The target is a bacterial toxin.

Target sequence: MKNFEWNEEKNKWLRERRDISFEEIAFYIENGGLLDTYKHPNQDRYHRQSIFVVRTDSYMYIVPYLEEESYYFLKTIIPHSRAKKRYSEGGK

Starting antibody Fv, numbered sequentially along its heavy (H:) and light (L:) chains: VH: QVQLQESGPGLVKPSETLSLTCAVSGYSSSGPSYLGWIRQPPGKGLEWIGSILGGLYTSYNPSLKSRVTISVDTSKNQFSLKLSSVTAADTAVYYCAGSGGYDLTFDNWGQGTLVTVSS VL: QSVLTQPPSVSAAPGQKVTISCSGSSSSTARLDISWYQQLPGTAPKLLIYDNSYRLSGIPDRFSGSKSGTSATLGITGLQTGDEADYYCGTETGSEELVFGGGTKLEIK

Backbone model:
Amino acid sequence: MKNFEWNEEKNKWLRERRDISFEEIAFYIENGGLLDTYKHPNQDRYHRQSIFVVRTDSYMYIVPYLEEESYYFLKTIIPHSRAKKRYSEGGK
Amino acid sequence: QVQLQESGPGLVKPSETLSLTCAVSGYSSSGPSYLGWIRQPPGKGLEWIGSILGGLYTSYNPSLKSRVTISVDTSKNQFSLKLSSVTAADTAVYYCAGSGGYDLTFDNWGQGTLVTVSS
Amino acid sequence: QSVLTQPPSVSAAPGQKVTISCSGSSSSTARLDISWYQQLPGTAPKLLIYDNSYRLSGIPDRFSGSKSGTSATLGITGLQTGDEADYYCGTETGSEELVFGGGTKLEIK
């Protein structure tokens, strides 16, 4: 697993607005919470964007990211009920 | 095909509320995409007003935040802007816009609608 | 907080090339991706370049973007009179705020 990087201003904003941080996401990804990874559906326009689907103790999250040569750059953290339904059996 | 179209009054009196609606087609107003409002005073540059993600999470320009509300009507696939307590400084072309990426890079724009604040 | 600075105007003759700069005011802008928008007279902005250097589908390859540190550049070669427009750079801050540069008027003389 490549290292994770992110914008720290965004991280603080996420903690305040969504009660979740990139550090927490990275922890869950490394400790059995990574349920799926998929590329953006519109590869012609968004070929660099991919998605981690992450289960935590409380929620399932969609985590858009860019894959760089030596790291993943995490863009944001979105709570998503659709991701929970899609992975409800696999998420455990 | 994503299409966006602004509608609303072109003239608003000072101190009243500017209210605009954007009809969206080609993707869901409640989906995991950003919908936003940008304005441009005549002869001036672009100013982001605010955005809504997934019909739930709003972000607003700090200079406008106390006067702005963005909301979604998922049954009509529309989102709206309300800007309260307008003055002549709020005269601008108002654009709605959308992004299919998980960021504020707007790849689809409405045609814009001029709103004039005047008595 | 970052401020994007663009020259107010640039000019060139048809067939020539031009560059338009977009400079961030702080080191935090080095990690932010830059987009470029074209606004033809009397029309809505149109996305040209996203993620610093990627052209939107349908944009001619004579439009190019690059970024180094806090400075981004839009390049336009083979200039045509139809390229006369205002050009804006934009970026998303860490607080989910969209910031535009002040815009650059391209005049074709």
């Amino acid at each position: 697993m490549k290292n994770f990087e992110w914008n720290e201003e965004k991280n603080k904003w996420l903690r305040e607005r969504r009660d979740i941080s990139f550090e927490e996401i990275a922890f869950y990804i490394e400790n059995g919470g990574l349920l799926d990874t998929y590329k953006h559906p519109n590869q012609d326009r968004y070929h660099r964007q991919s998605i981690f689907v992450v289960r935590t103790d409380s929620y399932m999250y969609i985590v858009p990211y860019l894959e760089e040569e030596s790291y993943y750059f995490l863009k944001t953290i979105i709570p998503h009920s659709r991701a929970k339904k899609r992975y409800s059996e696999g998420g455990k | 095909q994503v299409q966006l179209q602004e509608s609303g009054p072109g003239l608003v009196k000072p101190s009243e509320t500017l209210s605009l609606t954007c009809a969206v087609s080609g993707y869901s107003s409640s989906g995991p995409s950003y919908l936003g409002w940008i304005r441009q005073p005549p002869g001036k540059g672009l100013e982001w007003i605010g955005s809504i993600l997934g019909g739930l999470y709003t972000s607003y320009n700090p200079s406008l935040k106390s006067r702005v509300t963005i909301s979604v009507d998922t049954s009509k696939n529309q989102f709206s802007l309300k800007l309260s307590s307008v003055t002549a400084a709020d005269t601008a072309v108002y654009y709605c816009a959308g992004s299919g990426g998980y960021d504020l890079t707007f790849d689809n724009w409405g045609q814009g609608t001029l709103v004039t604040v005047s008595s | 907080q970052s401020v994007l600075t663009q020259p107010p105007s640039v000019s060139a003759a048809p067939g020539q090339k031009v560059t338009i700069s977009c400079s961030g005011s702080s080191s935090s802008t080095a990690r932010l991706d830059i987009s470029w928008y074209q606004q033809l007279p009397g029309t809505a902005p149109k996305l040209l370049i996203y993620d610093n250097s990627y052209r939107l589908s349908g944009i001619p390859d004579r439009f190019s973007g690059s970024k180094s540190g806090t400075s981004a550049t839009l390049g336009i070669t083979g200039l045509q009179t139809g390229d006369e427009a205002d050009y804006y750079c934009g970026t998303e801050t860490g607080s989910e705020e969209l910031v535009f540069g002040g815009g650059t008027k391209l005049e074709i003389k």

All structures and binding effects described here are computed, and none has been measured.

What does H:Y102W, in CDR-H3, do to the interaction with the target?

Prediction: It tightens the interaction. H:Tyr102 lies against the target's His40, Ile51, Pro64 and Ile78. Tryptophan trades Ile78 for Gln49, to which its backbone also hydrogen-bonds. The binder resettles, and the H:Gly100 backbone gains a bond to target Tyr46. A broader ring probably suits this largely nonpolar patch. The variant becomes the parent, the design on which further mutations are made.

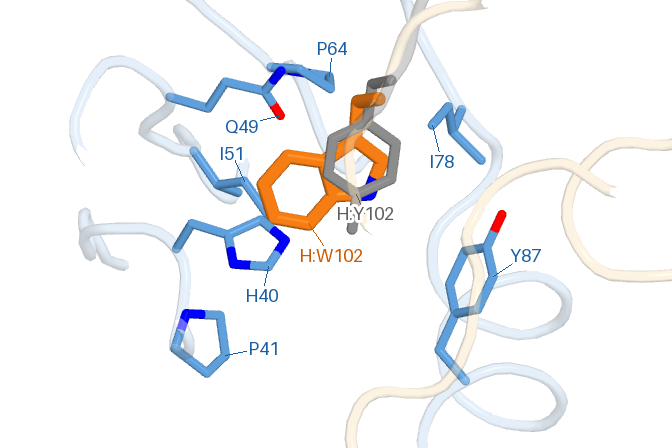
H:Y102W near His40, Gln49, Ile51, Pro64 and Ile78, with the old side chain gray, the new one orange and target residues blue. Here and below, any dashes link polar atoms that lie close in one sampled model; some don't hold up in repeat predictions, and the text doesn't count them.

Does H:G100A, in the same loop, favour or disfavour binding?

Prediction: It disfavours binding. The H:Gly100 backbone hydrogen-bonds to the target's His40 and Tyr46. With alanine the binder shifts, and only the His40 bond survives. Even a methyl group may be too much for this stretch of loop, so glycine stays.

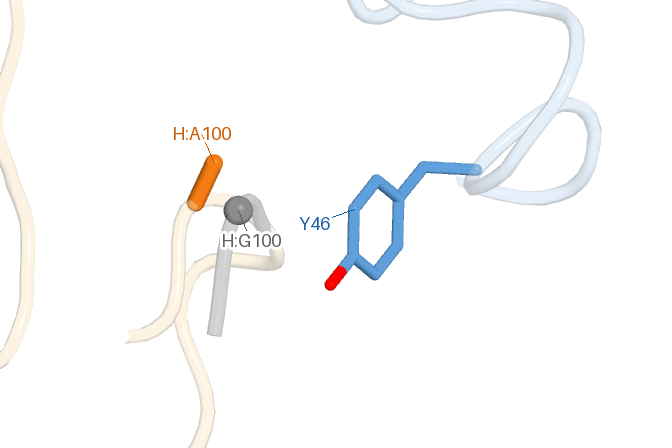
H:G100A beside target Tyr46.

Is H:G100L a good or a bad idea for binding?

Prediction: A bad idea; binding drops. Leucine also keeps the bond to target His40 and loses the one to Tyr46. The repositioned binder brings H:Pro32 against the target's Ile62 and Ile78, but this extra nonpolar contact apparently cannot compensate. The parent is unchanged.

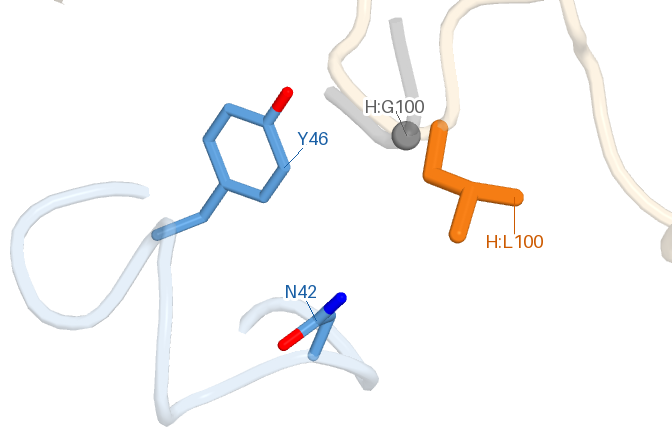
H:G100L with target Asn42 and Tyr46.

Would L:G94F, in CDR-L3, hurt how this binder sticks to the target?

Prediction: No, it should help a great deal. L:Gly94 only grazes the target's Asn7, Glu9, Lys10 and Trp13. Phenylalanine rests against the first three and adds a backbone hydrogen bond to Lys10, its ring probably covering the nonpolar stems of these polar side chains.

The binder also moves, bringing H:Trp102 onto target Ile62, L:Tyr50 onto His47 and L:Asp51 onto Arg48. The predicted gain comes despite lost salt bridges from H:Asp103 to target Lys75 and from L:Glu92 to Lys10. The parent now carries H:Y102W + L:G94F.

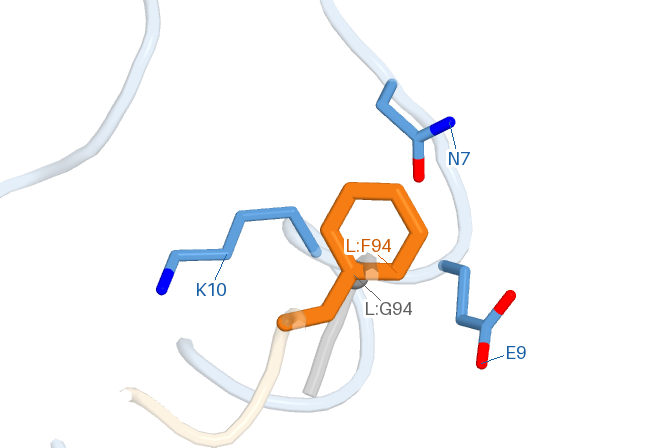
L:G94F with target Asn7, Glu9 and Lys10.

How does H:G100E affect the interaction?

Prediction: It loosens it sharply. Glutamate keeps the backbone bond to target His40 and finds a hydrogen bond to Asn42, but the Tyr46 bond goes again. H:Trp102 and H:Asp103 also lose their bonds to target Gln49. Small, bulky and charged replacements all fare worse, suggesting that the loop needs glycine's compactness or backbone freedom. The parent keeps it.

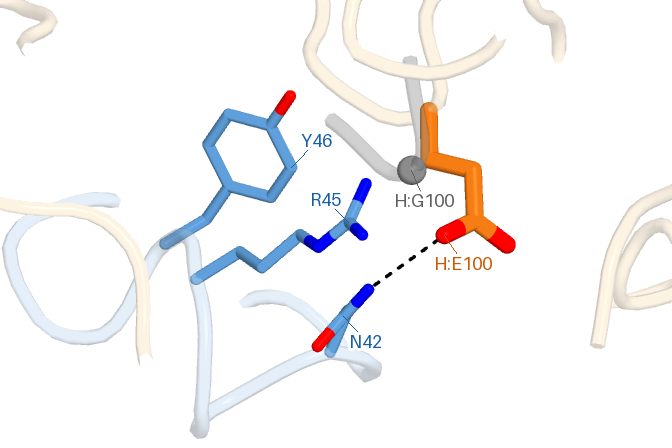
H:G100E near target Asn42, Arg45 and Tyr46.

Is binding favoured or disfavoured by H:D103Y, in CDR-H3?

Prediction: It is strongly disfavoured. H:Asp103 hydrogen-bonds to the target's Gln49, whereas tyrosine leans on Gln49, Pro64 and Lys75 without that bond. The binder shifts, and the contacts with target Ile62 and Arg48 that arrived with L:G94F are lost. The ring seems to win its own contacts at the expense of the wider fit, and aspartate stays.

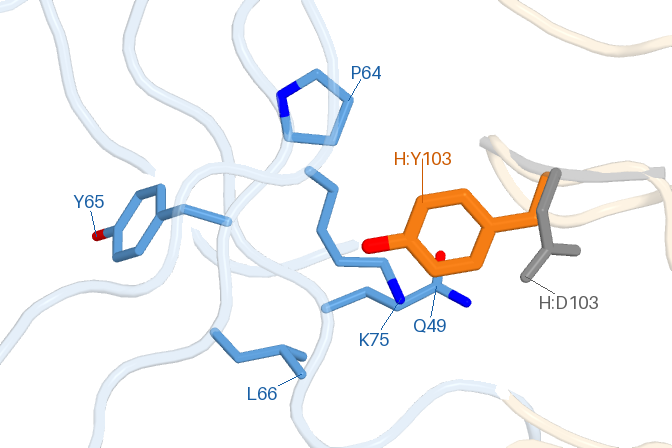
H:D103Y with target Gln49, Pro64 and Lys75.

What about L:E96P, in CDR-L3: good idea or bad?

Prediction: A very bad idea; binding falls steeply. L:Glu96 forms salt bridges with the target's Lys10 and Arg18, lies against Trp13 and hydrogen-bonds to Thr76. Proline merely brushes Arg18. It has no charge to pair with the basic residues and restricts the backbone, and either may contribute. H:Gly100 and H:Gly101 also lose their bonds to target Tyr46 as the binder moves. The mutation is dropped.

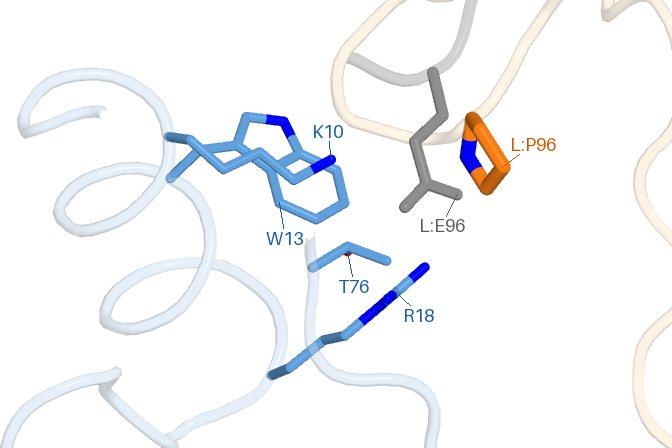
L:E96P among target Lys10, Trp13, Arg18 and Thr76.

Would H:D107I, in CDR-H3, weaken the binder's hold?

Prediction: Yes, it is expected to hurt. H:Asp107 makes a salt bridge with the target's Arg45 and a hydrogen bond to Tyr46, while isoleucine can only rest against Arg45. H:Asp103 takes over both polar roles, but the backbone bonds from H:Gly100, H:Gly101 and H:Trp102 to the target disappear. An acid at 107 probably helps hold the loop in register, and it is retained.

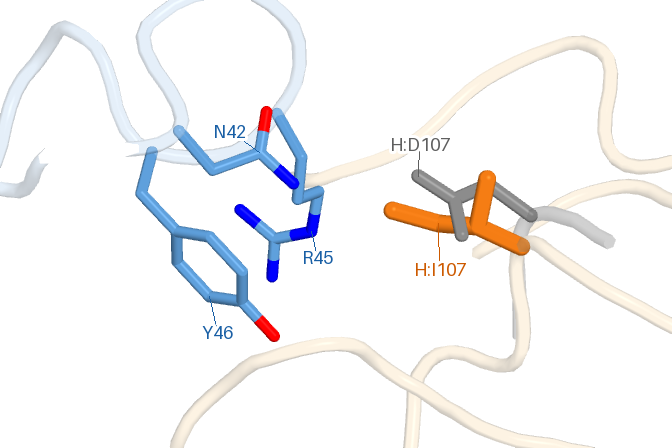
H:D107I near target Asn42, Arg45 and Tyr46.

What does L:D51G, in CDR-L2, do to the interaction?

Prediction: It loosens the interaction. L:Asp51 sits against the target's Arg48 and forms a salt bridge with it, while glycine makes no lasting contact. The binder shifts, and H:Trp102 leaves target Ile62. Losing the charge pair is a likely cause, though H:Asp103 regains its bridge to target Lys75. The parent stands.

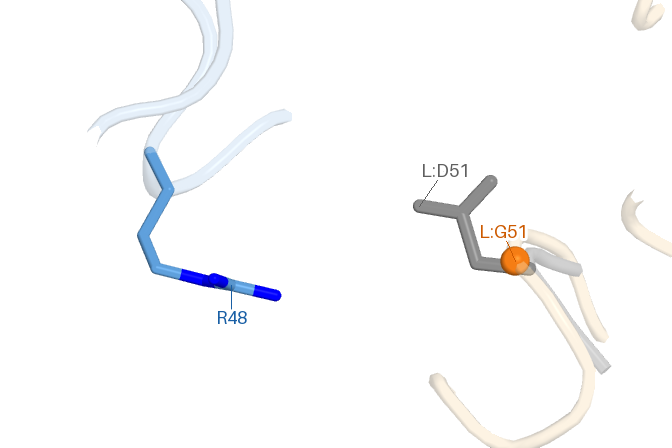
L:D51G beside target Arg48.

Does H:Y57I, in CDR-H2, work for or against binding?

Prediction: It favours binding. Tyrosine and isoleucine both lie against the target's Pro79, and nothing changes elsewhere, so the contacts do not explain the gain. A compact nonpolar side chain is at least a reasonable partner for a proline ring. The parent becomes H:Y57I + H:Y102W + L:G94F.

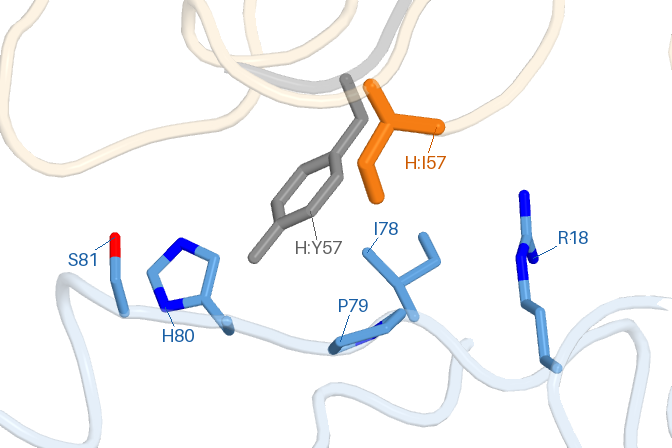
H:Y57I near target Arg18, Ile78 and Pro79.

Is L:F94D a good move for binding, or a bad one?

Prediction: A bad one; affinity drops. Aspartate preserves the backbone bond and the contact with target Lys10, but gives up Asn7 and Glu9. It forms no salt bridge with the lysine and brings a negative charge near Glu9. Since glycine also does worse, the ring's broad coverage seems to be what counts, and phenylalanine stays.

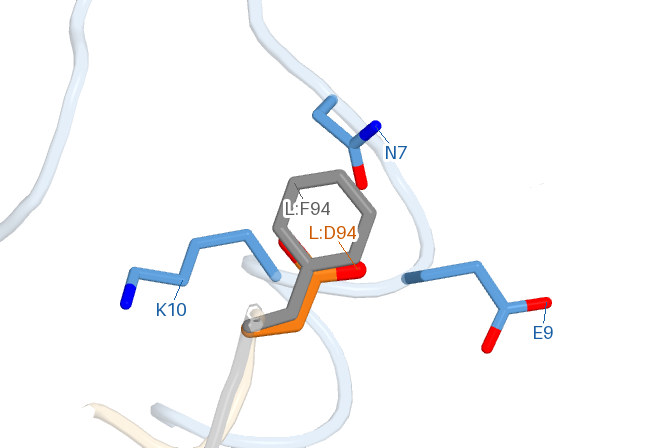
L:F94D with target Asn7, Glu9 and Lys10.

Would H:I57L hurt how the binder sticks?

Prediction: No, likely no real effect. Isoleucine's contact with target Pro79 gives way to leucine's glancing approaches to Arg18, Ile78 and Pro79. Close contact with the proline therefore seems dispensable, and either aliphatic side chain serves. With nothing gained, the parent keeps isoleucine.

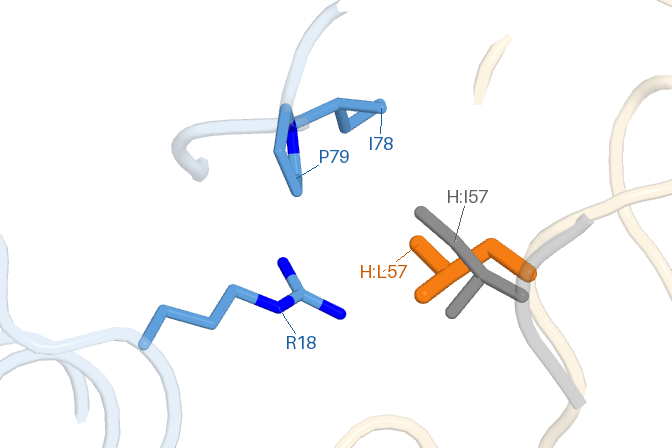
H:I57L near target Arg18, Ile78 and Pro79.

How does H:P32S, in CDR-H1, change the interaction?

Prediction: Nothing notable happens; the interaction holds. H:Pro32 only skims the target's His40, and serine has no consistent partner. There is apparently little to lose at this edge of the interface. The mutation is not carried forward.

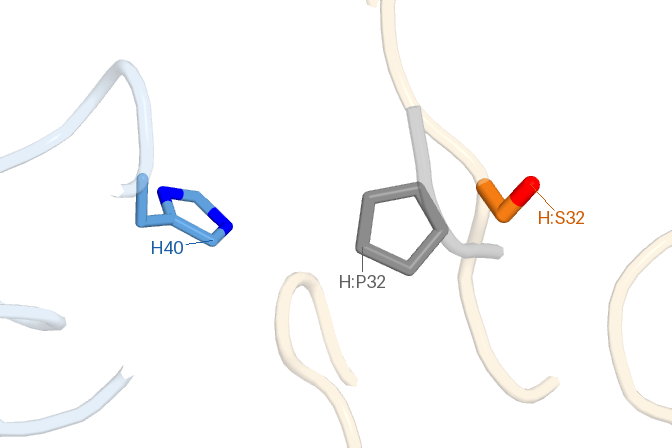
H:P32S beside target His40.

Does L:S28A, in CDR-L1, favour or disfavour binding?

Prediction: It does neither. Serine and alanine both make only faint contact with the target's Glu9. The serine hydroxyl has no hydrogen bond to the target, which probably explains why removing it matters so little. The parent is unchanged.

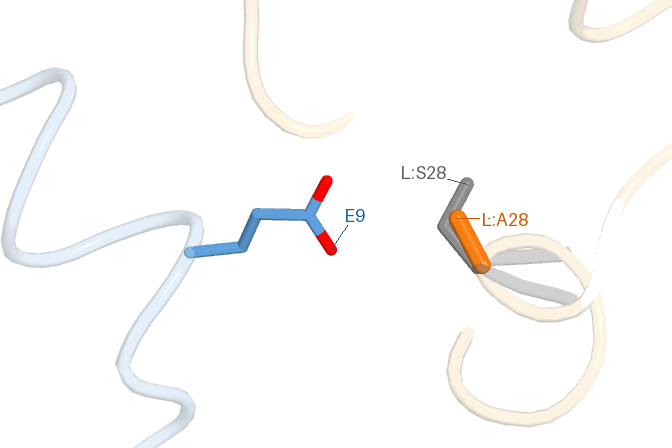
L:S28A beside target Glu9.

And L:D51L: good idea or bad idea for binding?

Prediction: A bad idea; binding drops sharply. Leucine abandons the salt bridge and contact with target Arg48 and touches Leu66 instead. In the shifted complex, H:Trp102 comes away from the target's Ile62 and Pro64, and H:Gly101 loses its bond to Tyr46. Neither removing the side chain nor making it hydrophobic works, which points to the value of the charge pair. Aspartate stays.

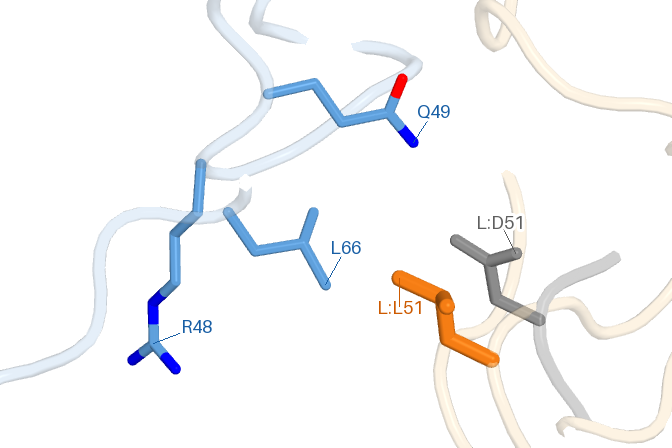
L:D51L with target Arg48, Gln49 and Leu66.

Would H:W102F harm binding?

Prediction: No, it should make little difference. In the current parent, H:Trp102 lies against the target's Ile51, Ile62, Pro64 and Ile78, and its backbone bonds to Gln49. Phenylalanine reproduces all of this, so a single ring appears sufficient. The earlier gain over tyrosine, in a different parent, may thus reflect something other than size, perhaps removal of the hydroxyl. Tryptophan is kept.

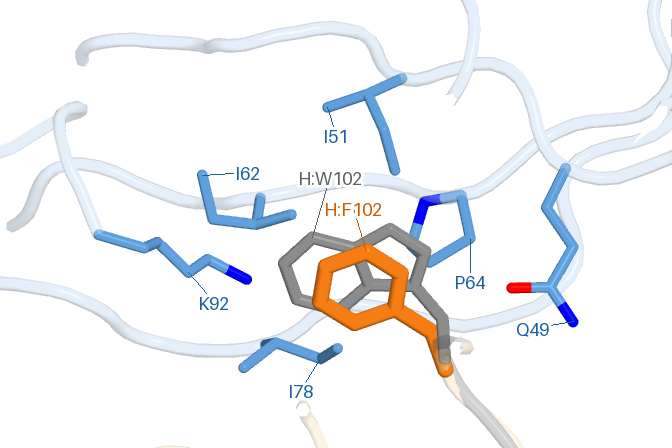
H:W102F among target Gln49, Ile51, Ile62, Pro64 and Ile78.

What does H:G101Y, in CDR-H3, do to the interaction?

Prediction: It loosens it greatly. The backbone bond from H:Gly101 to the target's Tyr46 is replaced by ring contacts with Tyr46 and Gln49. Meanwhile H:Trp102 loses target Ile78, H:Asp103 its bond to Gln49, and the framework residue L:Tyr50 its bond to the Arg45 backbone. The added bulk probably crowds a closely fitted loop, and glycine stays.

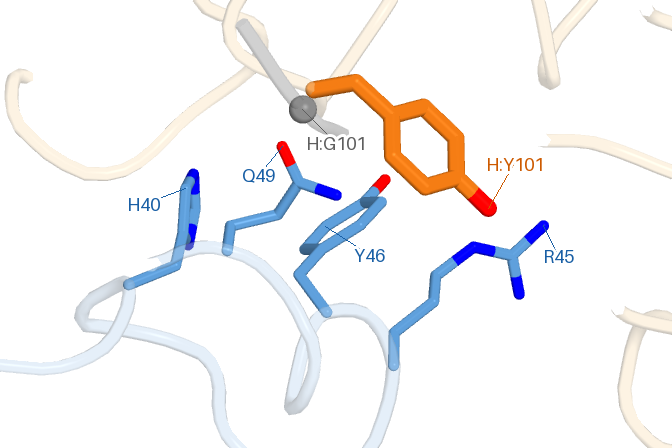
H:G101Y near target His40, Arg45, Tyr46 and Gln49.

Does H:W102I favour or disfavour binding?

Prediction: It strongly disfavours binding. Isoleucine keeps the backbone bond to target Gln49 and touches Gln49 and Pro64, but misses Ile51, Ile62 and Ile78. Neighbouring H:Gly101 and H:Asp103 lose their hydrogen bonds to the target too. Hydrophobicity alone seems insufficient without an aromatic ring's reach and flat face. The mutation is dropped.

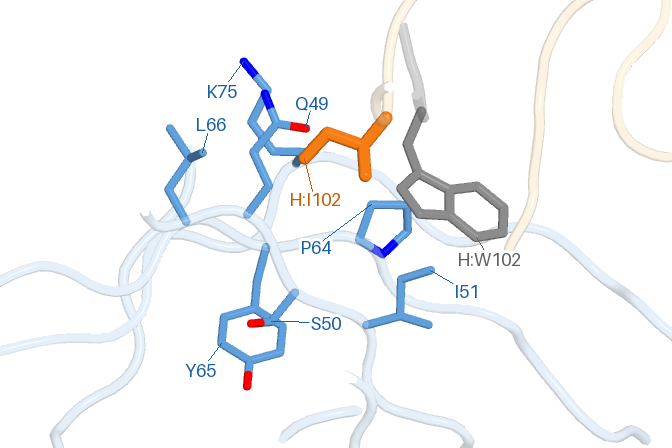
H:W102I with target Gln49, Ile51 and Pro64.

The best design overall carries H:Y57I + H:Y102W + L:G94F. It is predicted to bind far better than the starting antibody, and its interface is modelled with confidence.

Final sequence: VH: QVQLQESGPGLVKPSETLSLTCAVSGYSSSGPSYLGWIRQPPGKGLEWIGSILGGLITSYNPSLKSRVTISVDTSKNQFSLKLSSVTAADTAVYYCAGSGGWDLTFDNWGQGTLVTVSS VL: QSVLTQPPSVSAAPGQKVTISCSGSSSSTARLDISWYQQLPGTAPKLLIYDNSYRLSGIPDRFSGSKSGTSATLGITGLQTGDEADYYCGTETFSEELVFGGGTKLEIK

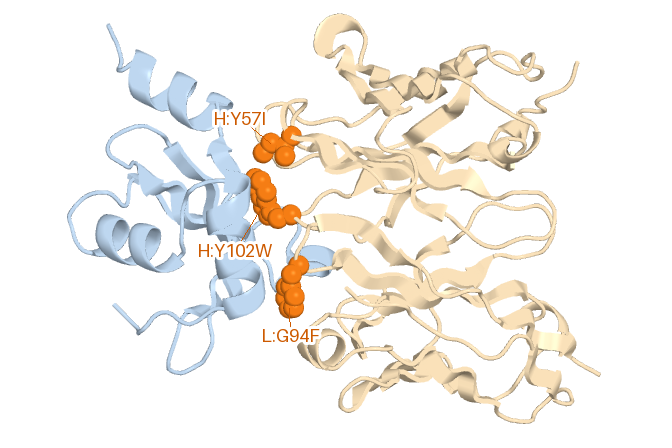
The final complex, with the target pale blue, the binder pale orange and the side chains that differ from the start shown as orange spheres.

For this target, the predictions favour two aromatic anchors. One is tryptophan or phenylalanine at H:102, spanning the target's Ile51, Ile62, Pro64 and Ile78. The other is phenylalanine at L:94, covering the target's Asn7, Glu9 and Lys10. At H:57, near target Pro79, they prefer isoleucine to tyrosine, with leucine about as good as isoleucine.

Around these, they favour acidic side chains with specific partners on the target: L:Asp51 with Arg48, L:Glu96 with Lys10 and Arg18, H:Asp107 with Arg45 and Tyr46, and H:Asp103 with Gln49. Glycine is preferred at H:100 and H:101, where the backbone itself bonds to the target's His40 and Tyr46. The peripheral positions H:32 and L:28 tolerate the small changes tried.

The changes to avoid, by these predictions, are adding side chains to those two glycines, stripping the paired acids of their charge, and replacing the anchors with isoleucine at H:102 or aspartate at L:94. A new contact is of little use when it disturbs the hydrogen bonds and packing around it.